Target, a DUF2188 domain-containing protein from Pseudomonas: MSGNYPFVVHYRLHGQAHSVEVESASEAFTPSQARTHVESLHTSVNSSDITDISVSAGQQGGPSEPGHKQAS

Starting nanobody (VHH), numbered sequentially rather than by an antibody scheme: QVQLQESGGGLVQAGGSLRLTCALSERVSSILVMGWFRQPPGKEREFVASLLLDGGVTHYTDSVKGRFTISRDNAENTLYLQMNSLKTEDTAVYYCAAYEYDYSRGGIEVTYWGQGTQVTVSS

A model of the two together, with the target as the first chain:
Amino acid sequence: MSGNYPFVVHYRLHGQAHSVEVESASEAFTPSQARTHVESLHTSVNSSDITDISVSAGQQGGPSEPGHKQAS
Amino acid sequence: QVQLQESGGGLVQAGGSLRLTCALSERVSSILVMGWFRQPPGKEREFVASLLLDGGVTHYTDSVKGRFTISRDNAENTLYLQMNSLKTEDTAVYYCAAYEYDYSRGGIEVTYWGQGTQVTVSS
Repeated sequence: MSGNYPFVVHYRLHGQAHSVEVESASEAFTPSQARTHVESLHTSVNSSDITDISVSAGQQGGPSEPGHKQAS
Repeated sequence: QVQLQESGGGLVQAGGSLRLTCALSERVSSILVMGWFRQPPGKEREFVASLLLDGGVTHYTDSVKGRFTISRDNAENTLYLQMNSLKTEDTAVYYCAAYEYDYSRGGIEVTYWGQGTQVTVSS
């Protein structure tokens, strides 16, 4: 079964903030896995152009606590 | 040498289904992502779907979301693309692809391509 665990990956590309919703077969979704995923979405882009990668739980209308570390 | 071999292509009526299979000739730990691309007649090769091998995270081009499913067998070196509700615009040669980190560029690139399998969708 695919898509069992929802996450949101936050990152910057060329100074602009992005986020992408993902579903993972594993509950252990790490920033390293997130970087690999995001880099595979932007193969024409150098890895150094993708910065500030962070992962949060998928929370579309769900849990009461956002569970993120970003101040801005 | 890593070799990718696609199978499962063919002629199918619009609305039908096909399942593509990609066999990887050997396990290689440097491969991080696998995916499918397609080249429609007279057009450039375009991205279809990808799967992060660690954790099973997927991504799809918009035109196939909800219709195509990428998956793999963890016990075997096999990648699949289940194609449902096929449309004539899905007609293309489909290529399996494997991605590795390219230290010279500093990013992830497709480093291995299959030979392709033809999918033809007729009305």

All structures and outcomes below were computed, and none was measured.

## Mutant 1

This mutant carried glutamine in place of Asp54 in CDR2, which had rested against target Gln33 and formed side-chain and backbone hydrogen bonds to it. Computed binding was about unchanged, and the starting nanobody remained the working design. Only the backbone bond survived at this position, suggesting that the aspartate's side-chain contacts were dispensable.

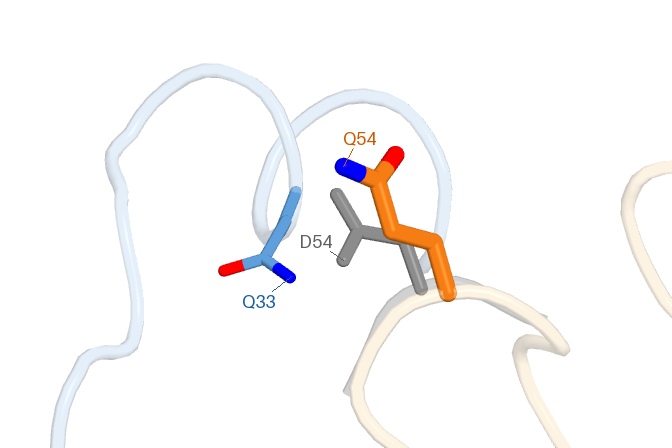
Asp54 to glutamine near target Gln33, with the old side chain gray, the new one orange and target residues blue. In every panel, a dashed line is a polar contact in that particular model; the discussion ignores those that don't recur across predictions.

## Mutant 2

Glutamate in place of Asp54, the partner of target Gln33, was combined with proline in place of Gly106 in CDR3, whose backbone bonded to that of target Ser47. The mutant ranked lower and could not be docked reliably. Proline lacks an amide hydrogen and may have disturbed the backbone pairing, but neither replacement was tested alone.

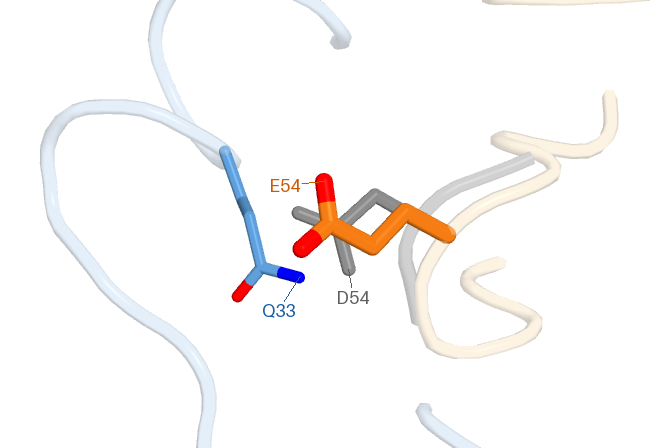
Asp54 to glutamate, with target Gln33.

## Mutant 3

Here arginine stood in place of Leu32 in CDR1, which touched target Thr36, and methionine in place of Tyr101 in CDR3, which grazed target Glu39 and Ser47. Computed binding went down. The binding mode was uncertain, and the loss could not be assigned to either replacement.

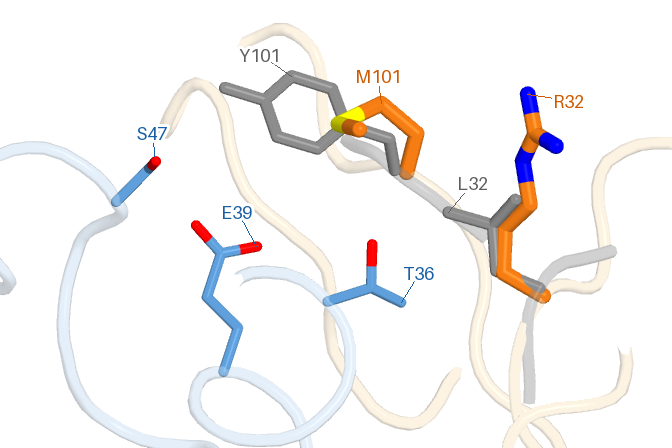
Leu32 to arginine and Tyr101 to methionine, with target Thr36, Glu39 and Ser47.

## Mutant 4

Serine in place of Val57 in CDR2 was paired with valine in place of Ile108 in CDR3. Val57 had contacted target Val22, Ser24, Phe29 and His37, while Ile108 lay against Thr36 and Glu39 of the target helix. The mutant was predicted to bind more tightly and became the working design.

Ser57 still touched target Ser24 and Phe29 and now hydrogen-bonded to His37, while Val108 met Glu39 and Ser40. Binder Ser50 also gained a bond to His37, and framework Phe47 reached target Leu41. The smaller side chains may together have let the helix settle closer, bringing hydroxyl groups within reach of its histidine.

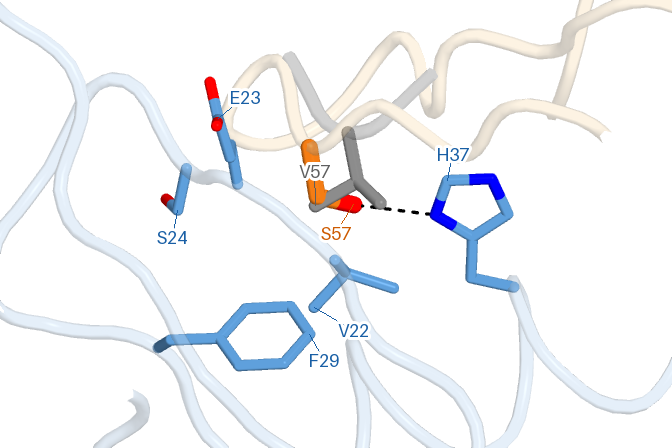
Val57 to serine, with target Val22, Glu23, Ser24, Phe29 and His37.

## Mutant 5

Proline was put in place of Thr58, a CDR2 residue paired backbone to backbone with Glu23 of the target strand. The mutant scored far below the working design, and its placement was unreliable. Proline cannot donate a backbone hydrogen bond and fits poorly in paired strands, which probably explained the loss.

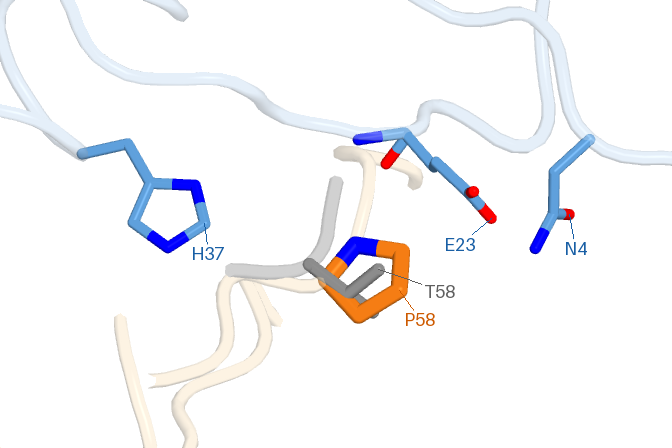
Thr58 to proline, with target Asn4, Glu23 and His37.

## Mutant 6

Prolines were introduced in place of Asp54, which had a backbone bond to target Gln33, and Gly55, which brushed target Ser24, Ala25, Ser26 and Gln33. Computed binding went down sharply, with no dependable model of the complex. Consecutive prolines may have been too rigid for this CDR2 turn.

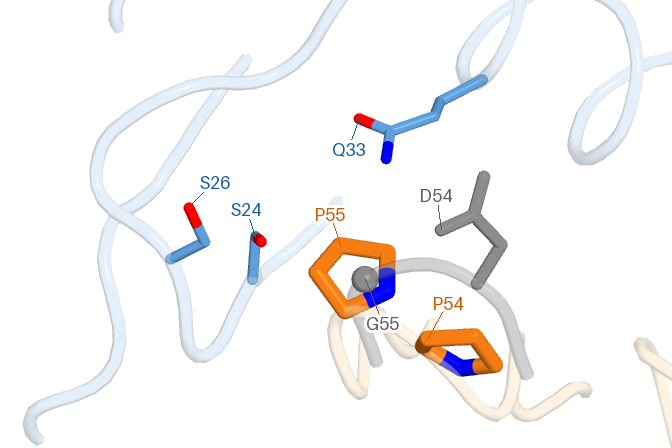
Asp54 and Gly55 to proline, with target Ser24, Ser26 and Gln33.

## Mutant 7

Phenylalanine in place of Tyr99 removed the hydroxyl from a CDR3 ring lying against target Ser40. The mutant was predicted to bind more weakly. The ring kept its contact, so the contacts did not explain the drop, although the hydroxyl may have suited this polar patch.

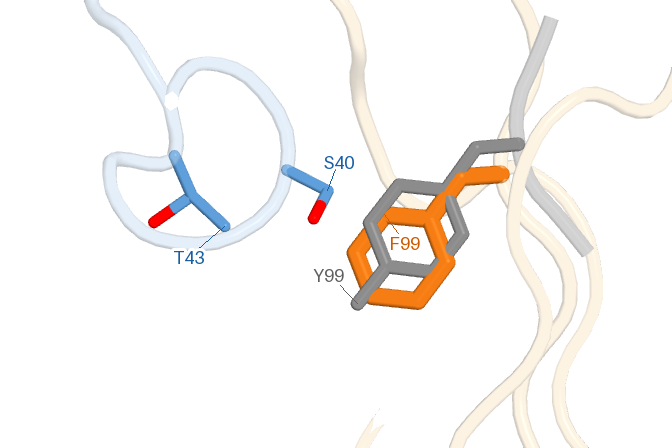
Tyr99 to phenylalanine, with target Ser40 and Thr43.

## Mutant 8

This mutant had tyrosine in place of Arg105 in CDR3, which touched target Ser44 and hydrogen-bonded to the backbone of Val45. It ranked far lower and found no convincing position on the target. A stiff, neutral ring probably could not match arginine's flexible reach and hydrogen-bond donors in the loop beyond the helix.

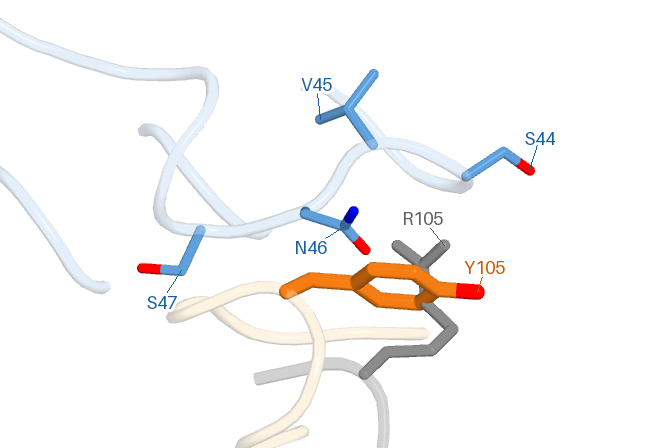
Arg105 to tyrosine, with target Ser44, Val45, Asn46 and Ser47.

## Mutant 9

Glycine in place of Ser50 removed a CDR2 side chain that hydrogen-bonded to target His37. Computed binding went down steeply, and the docking became uncertain. Loss of the hydroxyl was a likely cause, though glycine may also have loosened the binder's own strand.

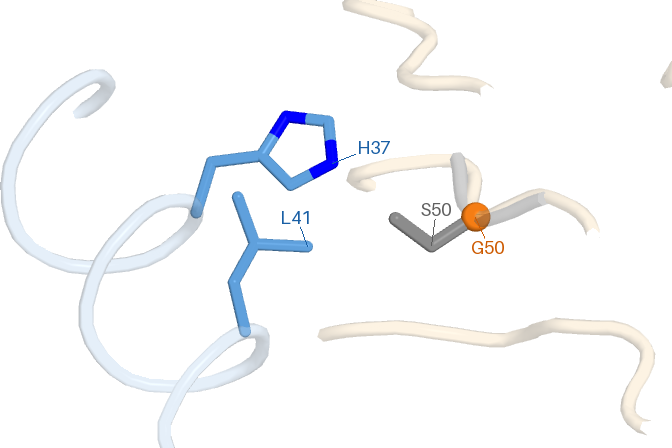
Ser50 to glycine, with target His37 and Leu41.

## Mutant 10

Alanine was tested in place of Val33 in CDR1, which sat against target Ser40. The mutant scored well below the working design. Ala33 made no lasting contact, and neighboring Leu32 lost target Thr36, although binder Ser57 gained a backbone bond to His37. Valine's extra bulk seemed to support CDR1 against the helix.

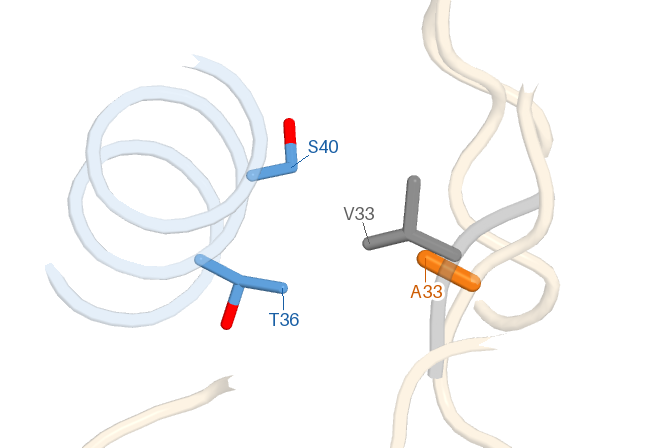
Val33 to alanine, with target Thr36 and Ser40.

## Mutant 11

Tryptophan was introduced in place of Leu51, a CDR2 residue only marginally in contact with target His37. The mutant was predicted to bind much more weakly, and its orientation was unresolved. This position usually faces into a nanobody's fold, so the large ring may have distorted CDR2.

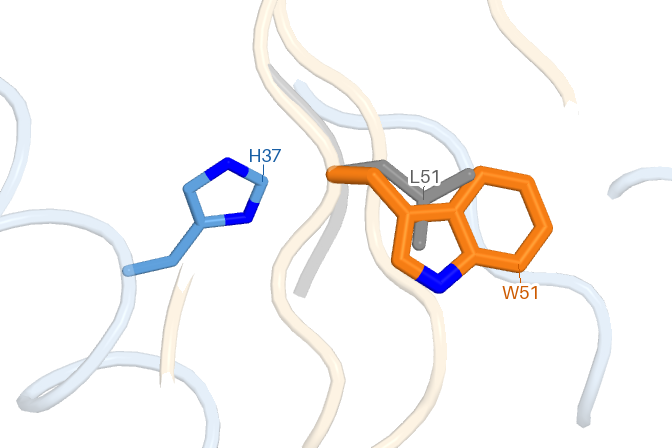
Leu51 to tryptophan, with target His37.

## Mutant 12

Phenylalanine went in place of Gly56 in CDR2, which skimmed target Glu23, Ser24 and Ala25. Computed binding went up, and the replacement was carried forward.

The ring itself only grazed target Glu23 and Ala25. Binder Ser57, however, gained packing and a backbone bond with target His37, and Arg105 bonded to the backbone of His42. Binder Leu32, Val33 and His59 lost contact with target Thr36, Ser40 and Leu41, respectively. The benefit was probably indirect, perhaps from a less flexible CDR2 seating differently.

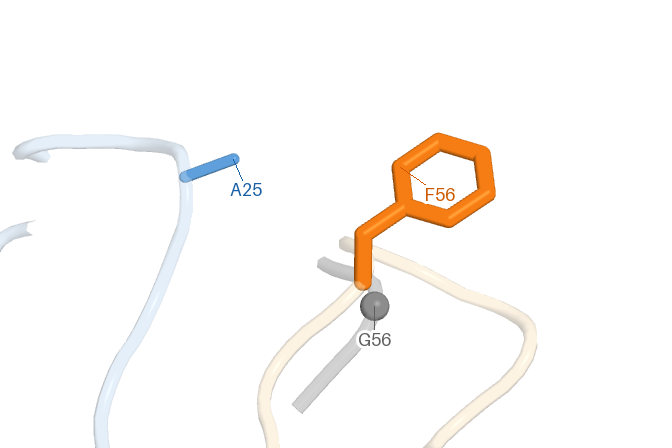
Gly56 to phenylalanine, with target Ala25.

## Mutant 13

Glutamine in place of Leu52 in CDR2 accompanied leucine in place of Arg105. Leu52 had covered target Gln33, Thr36 and His37. Arg105 had bonded to the target backbone at Glu39, His42, Val45 and Ser47, and also lay against Thr43. The mutant ranked far lower, with no trustworthy docking. Either the loss of nonpolar packing or the loss of arginine's donors could have been responsible.

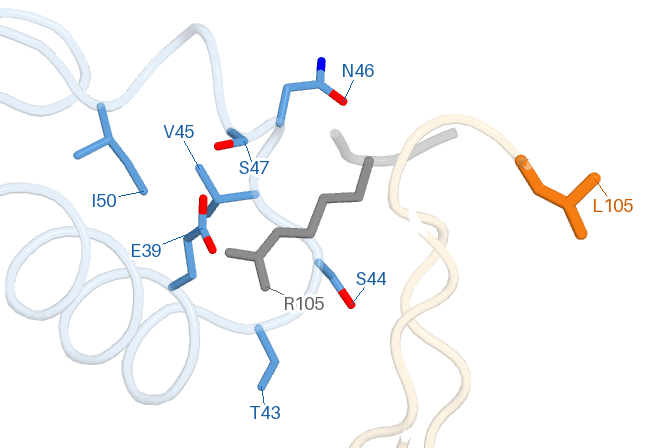
Arg105 to leucine, with target Glu39, Thr43, Val45 and Ser47 among the residues drawn.

## Mutant 14

Arginine was put in place of Ser50, which in this working design hydrogen-bonded to target Ser40. Computed binding went down heavily, and the complex could not be modelled with confidence. Together with the glycine result, this suggested a confined site suited to a small hydroxyl side chain.

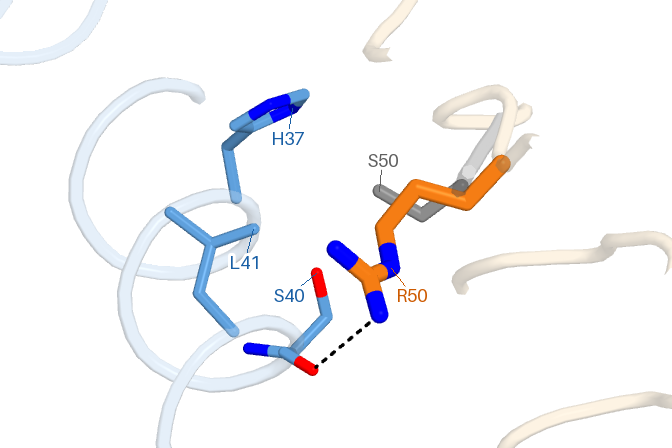
Ser50 to arginine, with target His37, Ser40 and Leu41.

## Mutant 15

Isoleucine in place of Val108 restored the starting residue. The valine had touched target Thr36 and Glu39, with a backbone bond to the latter. The mutant scored far below the working design.

Ile108 kept these contacts and added target Ser40, and binder His59 regained Leu41. However, Ser57 lost its packing with target His37, and Arg105 lost His42 and Thr43. The extra methylene may have shifted the helix enough to weaken contacts elsewhere.

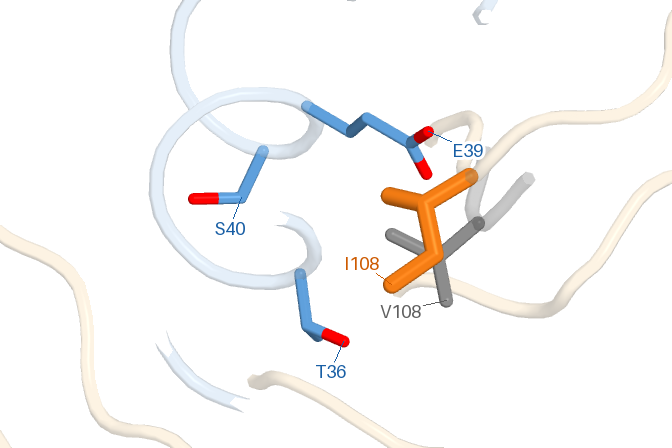
Val108 to isoleucine, with target Thr36, Glu39 and Ser40.

## Mutant 16

Serine was tested alone in place of Arg105, whose contacts ran from target Glu39 to Ser47. Much weaker binding was predicted. Ser105 held no stable contact, and binder Glu109 lost target Thr43, although His59 regained Leu41. Serine was presumably too short to reach the backbone carbonyls around the end of the helix.

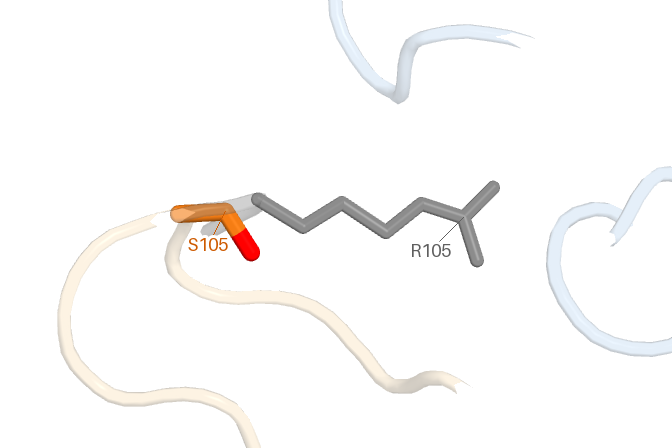
Arg105 to serine, with no target residue close enough to be drawn.

## Mutant 17

This mutant carried leucine in place of His59 in CDR2, which touched target Val20 and His37 and hydrogen-bonded to the backbone of Glu21. It ranked far higher and became the working design.

Leu59 gave up the hydrogen bond but nestled among target Val20, Val22, His37 and Leu41, while binder Ser57 lost its packing with His37. This largely hydrophobic patch between strand and helix probably suited an aliphatic side chain better than a polar imidazole.

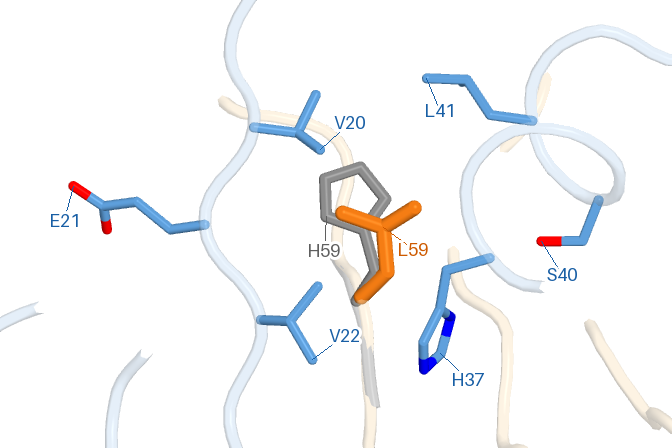
His59 to leucine, with target Val20, Glu21, Val22, His37, Ser40 and Leu41.

## Mutant 18

Phenylalanine was introduced in place of Leu52, which lay across target Gln33, Thr36 and His37. Computed binding went down substantially.

Phe52 kept Thr36 and His37 but lost Gln33. Binder Ser50 lost its bond to target His37, and Ser57 lost both its backbone bond to that histidine and its contact with Phe29. The bulkier ring appeared to displace this network, and new contacts from binder Phe56 to target Ala25 and from Tyr99 to Thr43 did not compensate.

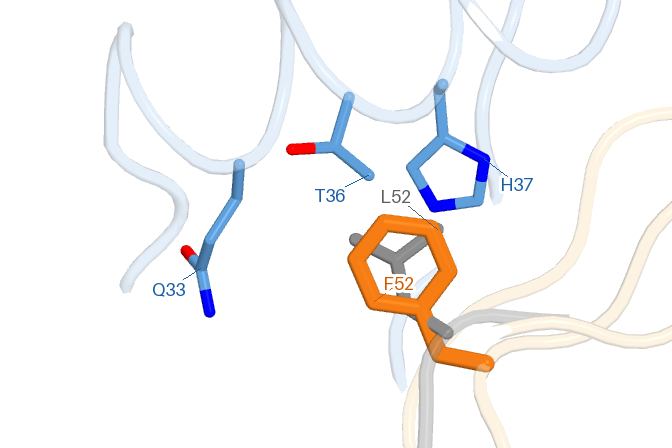
Leu52 to phenylalanine, with target Gln33, Thr36 and His37.

## Mutant 19

Two CDR3 replacements were combined: valine in place of Tyr99, which touched target Ser40 and bonded to its backbone, and serine in place of Glu109, which contacted target Thr43. The mutant scored far below the working design.

Val99 hardly reached Ser40, and Ser109 had no persistent partner. Binder Arg105 lost its bonds to target His42 and Val45, and Val108 lost Thr36, although Val33 and Tyr101 gained helix contacts. The shorter side chains may jointly have loosened CDR3's hold.

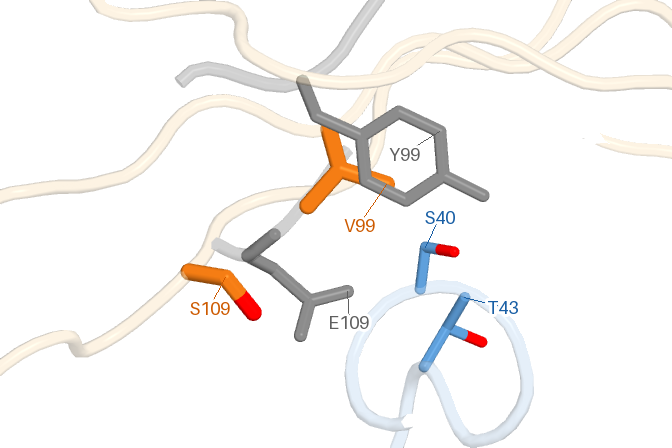
Tyr99 to valine and Glu109 to serine, with target Ser40 and Thr43.

## Final design and target preferences

Mutant 17 was the best overall, with phenylalanine in place of Gly56, serine in place of Val57, leucine in place of His59 and valine in place of Ile108. It ranked far higher than the starting nanobody, and its interface was predicted with confidence.

Final sequence: QVQLQESGGGLVQAGGSLRLTCALSERVSSILVMGWFRQPPGKEREFVASLLLDGFSTLYTDSVKGRFTISRDNAENTLYLQMNSLKTEDTAVYYCAAYEYDYSRGGVEVTYWGQGTQVTVSS

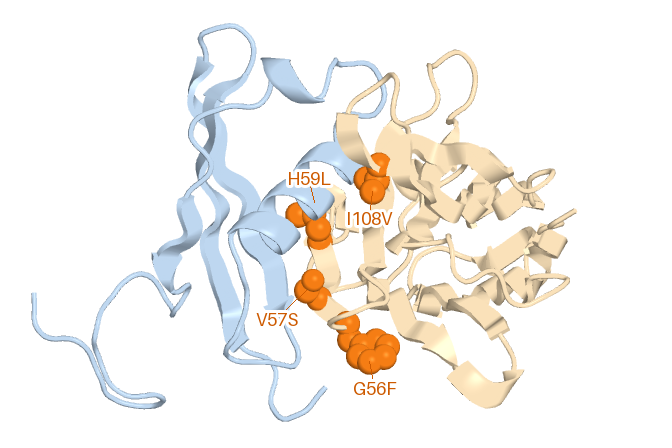
The whole final complex, with the target pale blue, the binder pale orange and side chains that differ from the start as orange spheres.

The predictions favored a binder that gripped both the target's helix and its adjacent strand. They favored hydrophobic Leu59 in the patch formed by target Val20, Val22 and Leu41, and small hydroxyl side chains at binder positions 50 and 57 beside target His37, although Ser57 was never tested alone. The backbone at binder position 58 needed to pair with target Glu23, and phenylalanine was preferred to glycine at 56. In the final model, framework Phe37 and Phe47 also met target Thr43 and Leu41, and Lys65 formed a salt bridge with Glu21, but these positions were not varied.

Along the helix, the predictions favored closely sized aliphatic side chains at binder Val33, Leu52 and Val108, with Tyr99 against target Ser40. Beyond it, they favored long, hydrogen-bond-donating Arg105 against the exposed target backbone. They disfavored prolines in CDR2, added bulk at binder positions 50, 51, 52 and 108, trimmed side chains at 33 and 50, and every tested alternative to Tyr99 or Arg105.